# Designing a minibinder against YoeB

YoeB is a bacterial endoribonuclease, the toxin of a toxin–antitoxin pair. The site addressed here is a largely helical face with an adjoining strand edge, where hydrophobic side chains lie among charged ones.

Target sequence: MRNILLDIQAVEDLKWWIQQDKRIALKTMELIETLPDNPFTGKGKPEMLRFNLSGFWSRRITQEHRLVYEVKDDYIRVVSCRYHYRK

Starting 92-residue minibinder: MKEKKMDIPFSKEEFRALVQLLIYLRESKSKEGAELLEKVLESIKKGEPEKFIEYMQEVFKFIKRKGAKEVSFPMVIIHNKLEELEEELKKQ

Predicted starting complex, target first:
Amino acid sequence: MRNILLDIQAVEDLKWWIQQDKRIALKTMELIETLPDNPFTGKGKPEMLRFNLSGFWSRRITQEHRLVYEVKDDYIRVVSCRYHYRK
Amino acid sequence: MKEKKMDIPFSKEEFRALVQLLIYLRESKSKEGAELLEKVLESIKKGEPEKFIEYMQEVFKFIKRKGAKEVSFPMVIIHNKLEELEEELKKQ
């Protein structure tokens, strides 16, 4: 089973949600905790990112915010969980 | 600086427990809780497992002083994580 690794931006985004909006912090947590078991399916309409971002995925947290993560052999790398990605 | 740098990976259960403890710190509405929240997250961001262990031990002391039983299970999960990290550091 893959472990979860948090990138710098993901840590800052999670801190923001924990400090500013508990509801979104918990929703983000629930999405992230499902990734080791179900990285390609589930809530938030997982979509693979295009172009040179092969292996990167996104899920919807809210209308304005996306969870971006990379699926690797041994771990899930959470890249960000605030704002819309633009790539 | 004596700190070893390495990423700090979490299982899904460890991640959930971590977030539950961080939310508790925020909701305590205390300066100590807010400072511990910052320190823990900074140690994860910088990949400083020895600092993460140190700060989480302070979190456990804070929670025990408050008598908060609602986070007892998350504390056990993170305690086991701290032991795993200590063993990993010995291999380094």
């Amino acid at each position: 089973m893959r472990n979860i690794l948090l990138d710098i931006q993901a840590v800052e985004d999670l801190k923001w949600w924990i400090q500013q909006d508990k509801r979104i912090a918990l929703k983000t947590m629930e999405l992230i905790e499902t990734l080791p078991d179900n990285p390609f399916t589930g809530k938030g309409k997982p979509e693979m990112l295009r172009f040179n971002l092969s292996g990167f995925w996104s899920r919807r947290i809210t209308q304005e915010h996306r969870l971006v993560y990379e699926v690797k052999d041994d771990y899930i790398r959470v890249v960000s969980c605030r704002y819309h990605y633009r790539k | 600086m004596k700190e070893k740098k390495m990423d700090i990976p979490f299982s899904k259960e460890e991640f959930r427990a971590l977030v539950q403890l961080l939310i508790y710190l925020r909701e305590s509405k205390s300066k100590e809780g807010a400072e511990l929240l910052e320190k823990v997250l900074e140690s994860i961001k910088k990949g400083e497992p020895e600092k993460f262990i140190e700060y989480m031990q302070e979190v456990f002391k804070f929670i025990k002083r408050k008598g908060a039983k609602e986070v007892s299970f998350p504390m056990v999960i993170i305690h086991n994580k701290l032991e795993e990290l200590e063993e990993e550091l010995k291999k380094q």

The binder meets the target's strand with an N-terminal loop and the target's helices with its own first two helices. All structures and binding effects described here are computed, and none has been measured. Each round mutates the working design, meaning the best so far, and is compared with it.

## 1. Lys12→Ile

Lys12→Ile is predicted to weaken binding greatly. In the binder's first helix, Lys12 rests against the target's Met1, Glu33 and Asp37, forming a salt bridge with Asp37. Isoleucine has no charge to offer this acidic patch, a likely cause, although the variant cannot be placed confidently on the target.

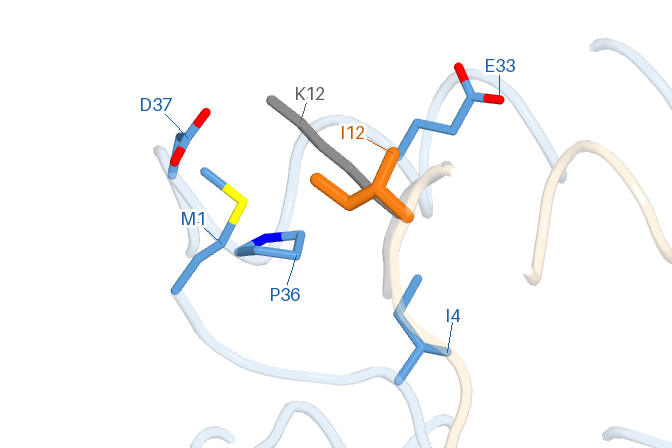
Lys12→Ile near target Met1, Glu33 and Asp37, with the old side chain gray, the new one orange and target residues blue. Only one of the repeated predictions is pictured each time, with dashes for its possible hydrogen bonds; some don't hold up in repeat predictions, and the text doesn't count them.

## 2. Lys45→Phe

With Lys45→Phe, predicted affinity falls steeply. Lys45, in the binder's second helix, lies against target Ile8, Val11 and Glu12 and pairs its charge with Glu12. Phenylalanine is hydrophobic like the lysine stem, but it is bulkier and cannot form the salt bridge. No reliable binding mode emerges.

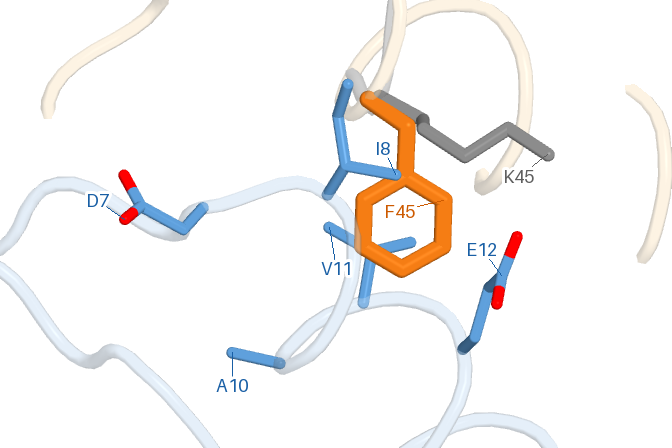
Lys45→Phe overlaid on the earlier pose, near target Ile8, Val11 and Glu12.

## 3. Phe10→Thr

Phe10→Thr comes out behind in the prediction. This binder loop residue makes a backbone hydrogen bond with target Ile4, which threonine keeps. However, the neighboring binder Pro9 loses contact with target Asn3, so the phenylalanine may help position the loop.

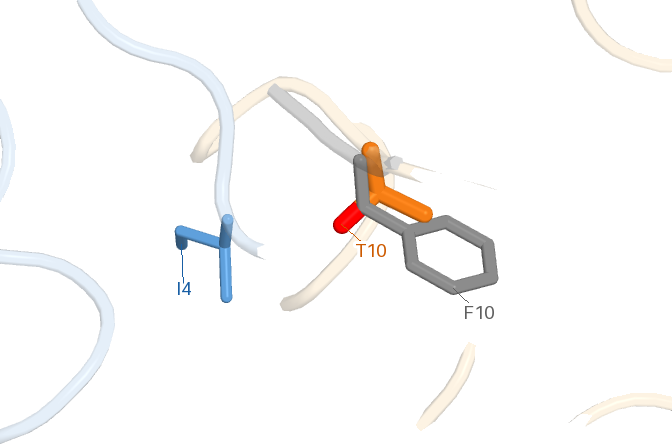
Phe10→Thr beside target Ile4.

## 4. Glu38→Tyr

Glu38→Tyr is predicted to be strongly deleterious. From the binder's second helix, Glu38 packs and forms a salt bridge with target Lys15, and also hydrogen-bonds to target Gln19. The variant's pose is uncertain, but replacing the charge partner of Lys15 with a large neutral ring plausibly explains the loss.

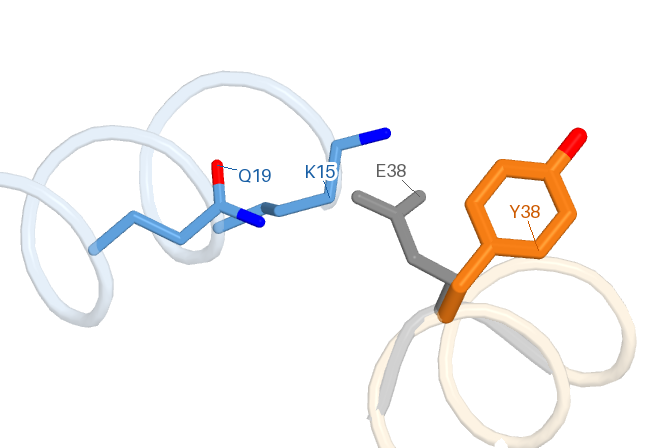
Glu38→Tyr with target Lys15 and Gln19.

## 5. Lys12→Leu

Predicted affinity drops sharply with Lys12→Leu. Like isoleucine, leucine gives up the salt bridge to target Asp37 and yields no dependable pose. Moving the side chain's branch point does not help, which suggests that the missing charge matters more than the shape.

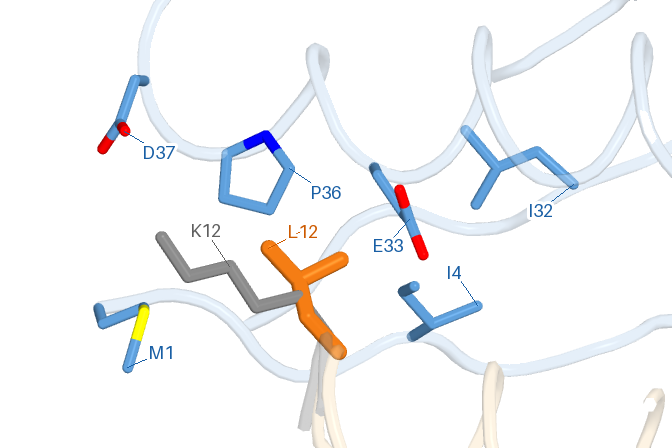
Lys12→Leu near target Met1, Glu33 and Asp37.

## 6. Leu41→Ala

Leu41→Ala is predicted to strengthen binding and enters the working design. Leu41, in the binder's second helix, packs against target Val11 and Lys15, whereas alanine only grazes them. Binder Lys45 also comes near the like-charged target Lys15. Neither change explains the gain, though a smaller side chain may let the helix settle more comfortably.

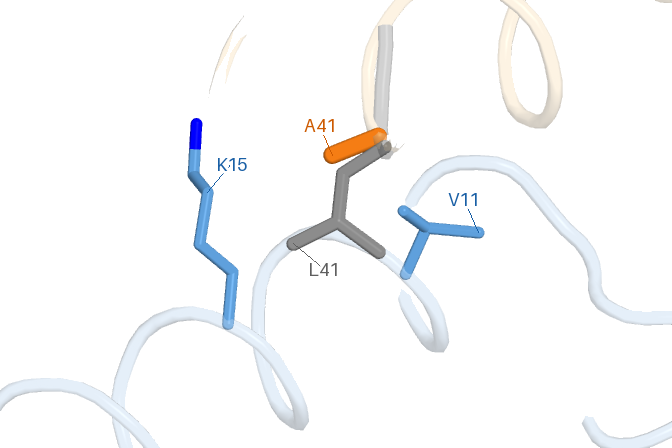
Leu41→Ala opposite target Val11 and Lys15.

## 7. Ala41→Asn

Ala41→Asn is predicted to be deleterious. Alanine's light touch on target Val11 and Lys15 is lost, asparagine finds no lasting partner, and the binder adopts another pose. Together with the leucine result, this suggests that the position suits a small nonpolar residue.

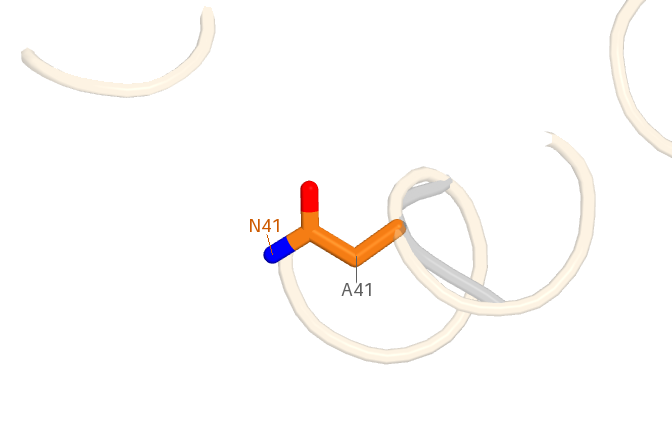
Ala41→Asn, with the two binders superimposed.

## 8. Lys12→Leu

Tried on the design carrying Ala41, Lys12→Leu comes out far behind in the prediction. Binder Lys12 here contacts target Glu33 and Asp37, still with a salt bridge to the latter. The leucine variant again has no trustworthy placement, so Ala41 does not appear to make that charge pair dispensable.

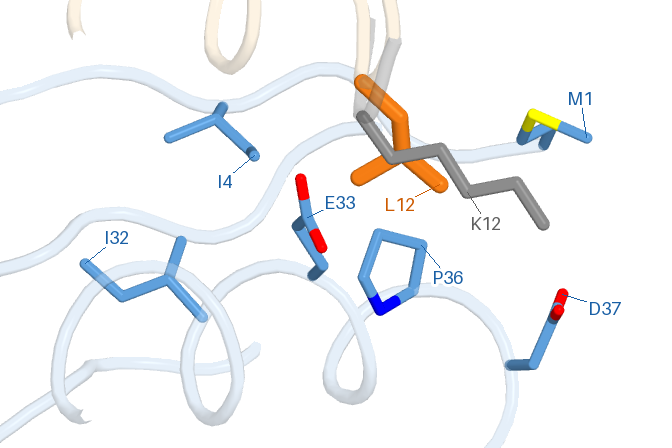
Lys12→Leu near target Glu33, Pro36 and Asp37.

## 9. Phe15→Tyr, Val19→Trp, Leu37→Thr and Ala41→Trp

Together, Phe15→Tyr, Val19→Trp, Leu37→Thr and Ala41→Trp are predicted to weaken binding severely. In the binder's first helix, Phe15 sits among target Ile4, Leu6, Leu14, Met29 and Ile32, and Val19 touches target Met29. In the second, Leu37 just brushes target Gln19, as Ala41 does target Val11 and Lys15.

The variant has no convincing pose. A hydroxyl in the hydrophobic patch or crowding by either tryptophan could be responsible, but the effects cannot be separated.

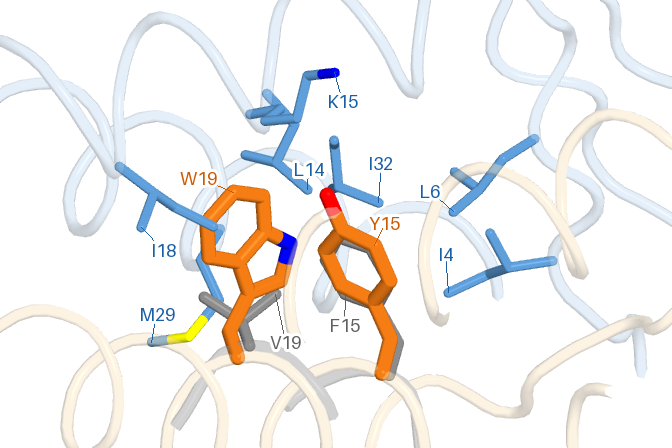
Phe15→Tyr and Val19→Trp overlaid on the earlier pose, near target Leu6, Leu14, Met29 and Ile32.

## 10. Ile23→Ala

Ile23→Ala brings a large fall in predicted affinity. From the binder's first helix, Ile23 packs against target Ile18, Lys22 and Leu26. Alanine holds no stable contact, and the binder sits differently. A methyl group is probably too small to cover this patch.

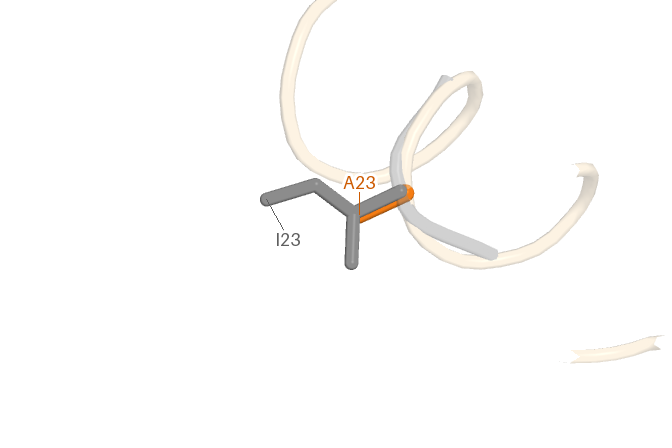
Ile23→Ala, with the two binders superimposed.

## 11. Arg26→Lys

Predicted affinity rises with Arg26→Lys, which is carried forward. Arg26, in the binder's first helix, leans on target Ile18 and Gln19 and hydrogen-bonds to the Gln19 backbone. Lysine keeps the packing and positive charge but loses the hydrogen bond. That bond appears dispensable, though the contacts do not reveal why lysine is favored.

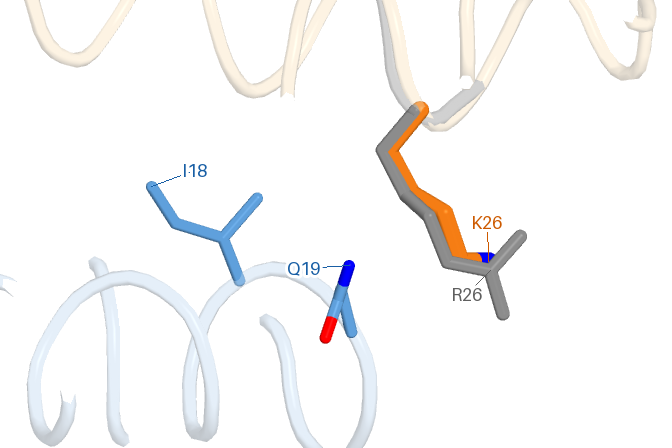
Arg26→Lys against target Ile18 and Gln19.

## 12. Asp7→Lys, Phe15→Ile, Ile23→Glu and Gln92→Glu

The combination of Asp7→Lys, Phe15→Ile, Ile23→Glu and Gln92→Glu is predicted to weaken binding. Beforehand, binder Phe15 and Ile23 cover their hydrophobic patches, loop residue Asp7 skims target Leu5 and Arg77, and the terminal Gln92 has no regular partner. Afterward the pose changes, and none of the new residues makes a persistent contact. Disrupted packing at binder positions 15 and 23 is a reasonable suspect, but this round isolates no single mutation.

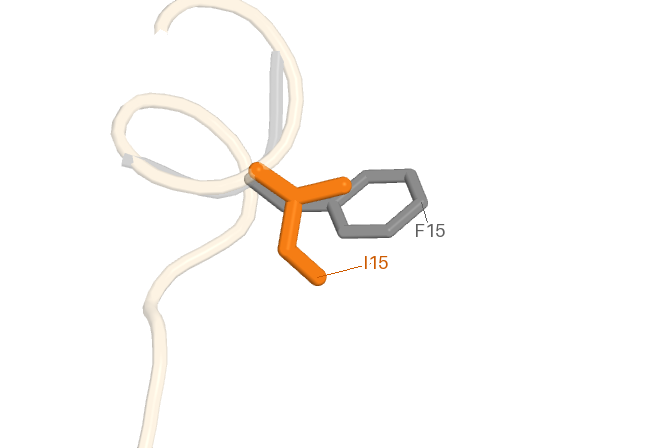
Phe15→Ile, with the two binders superimposed.

## 13. Lys45→Arg

Lys45→Arg lowers predicted affinity. Arginine preserves the packing on target Ile8, Val11 and Glu12 and the salt bridge to Glu12, but brings its positive charge close to target Lys15. That repulsion may contribute, even though binder Glu42 is no longer near the like-charged target Glu12. Given the phenylalanine result, the position seems sensitive to both charge and shape.

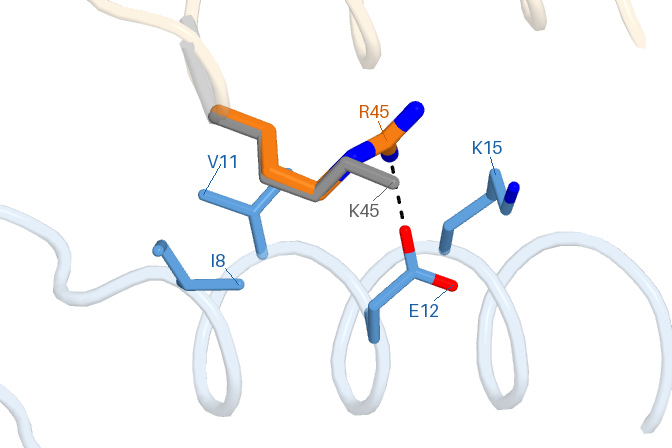
Lys45→Arg with target Ile8, Val11, Glu12 and Lys15.

## 14. Lys12→Ile

On the design carrying Ala41 and Lys26, Lys12→Ile is predicted to be highly deleterious. This time the new contacts can be read: isoleucine still touches target Met1 and Glu33 and reaches Pro36, but loses both the packing and the salt bridge with Asp37. Hydrophobic contact appears to be a poor substitute for that pairing.

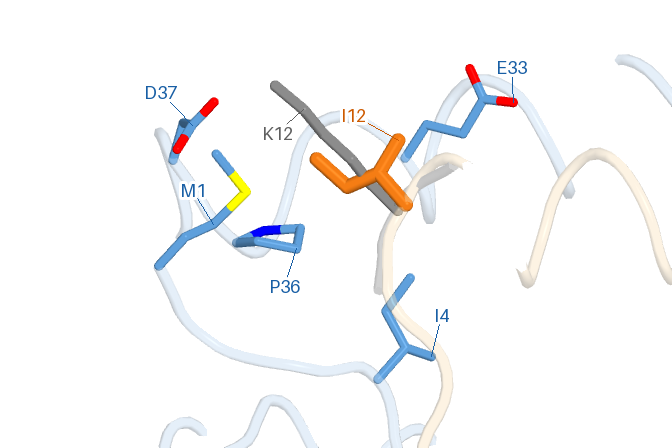
Lys12→Ile near target Met1, Glu33, Pro36 and Asp37.

## 15. Pro9→Leu

Pro9→Leu is predicted to be beneficial and joins the working design. Pro9, in the binder's loop, lies against Asn3 and Leu5 of the target's strand. Leucine keeps these contacts and extends to target Tyr75, while binder Asp7 now packs against target Leu5. The longer side chain probably helps by covering more of the strand surface.

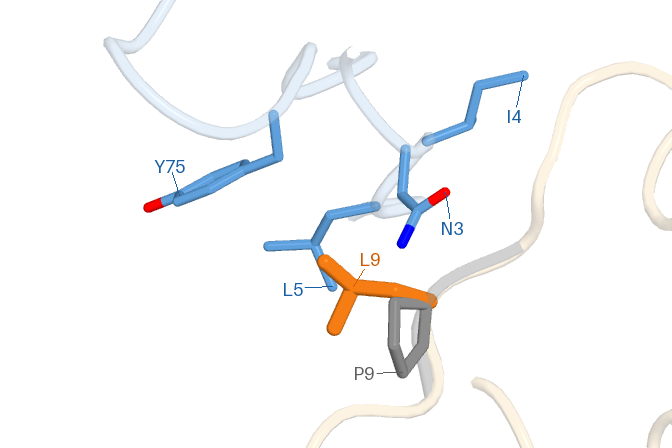
Pro9→Leu with target Asn3, Leu5 and Tyr75.

## 16. Gln20→Leu, Glu38→Asp, Gly47→Ala and Lys91→Ala

Gln20→Leu, Glu38→Asp, Gly47→Ala and Lys91→Ala together come out ahead in the prediction, and all are kept. In the binder's first helix, Leu20 packs against target Met29, where glutamine had no consistent contact. Binder Asp38 retains the salt bridge to target Lys15, but gives up the packing on it and the hydrogen bond to target Gln19. Binder positions 47, in a loop, and 91, in the fourth helix, engage the target neither before nor after. The added hydrophobic contact may help, but the gain belongs to the set.

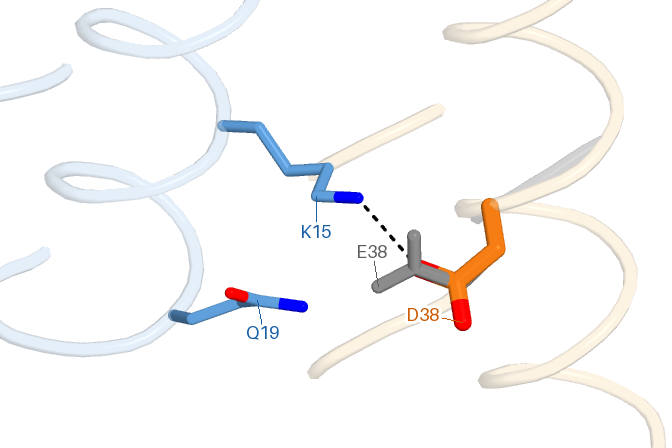
Glu38→Asp with target Lys15 and Gln19.

## The final design

The best design overall comes from round 16 and carries Pro9→Leu, Gln20→Leu, Arg26→Lys, Glu38→Asp, Leu41→Ala, Gly47→Ala and Lys91→Ala. It comes out far ahead of the start in the prediction, and its interface is modelled with confidence.

Final sequence: MKEKKMDILFSKEEFRALVLLLIYLKESKSKEGAELLDKVAESIKKAEPEKFIEYMQEVFKFIKRKGAKEVSFPMVIIHNKLEELEEELKAQ

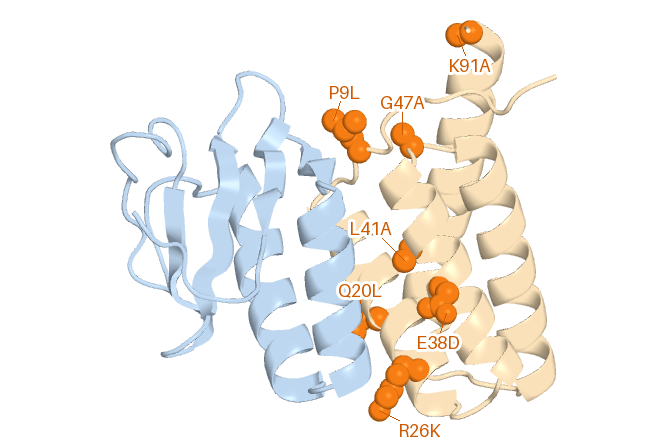
The final complex, with the target pale blue, the binder pale orange and side chains that differ from the start as orange spheres.

## What YoeB wants from a binder

The predictions favor a hydrophobic center on the binder's first helix. Ile23 covers target Ile18 and Leu26, Val19 and Leu20 meet target Met29, and Phe15 fills the patch around target Leu6, Leu14 and Ile32. Of these, only Ile23 is tested alone. In the binder's loop, they favor Leu9 reaching target Tyr75, and Phe10 beside target Ile4.

Around this center they favor complementary charges: binder Lys12 for target Asp37, binder Lys45 for target Glu12, and an acidic residue at binder position 38 for target Lys15. Binder Arg16 and Glu27 also pair with target Glu33 and Lys22, respectively, but remain untested. Lysine is preferred to arginine at binder positions 26 and 45, and alanine to leucine or asparagine at 41.

The predictions argue most strongly against replacing the charged residues at binder positions 12, 38 and 45 with hydrophobic or aromatic ones, and against trimming binder Ile23 to alanine.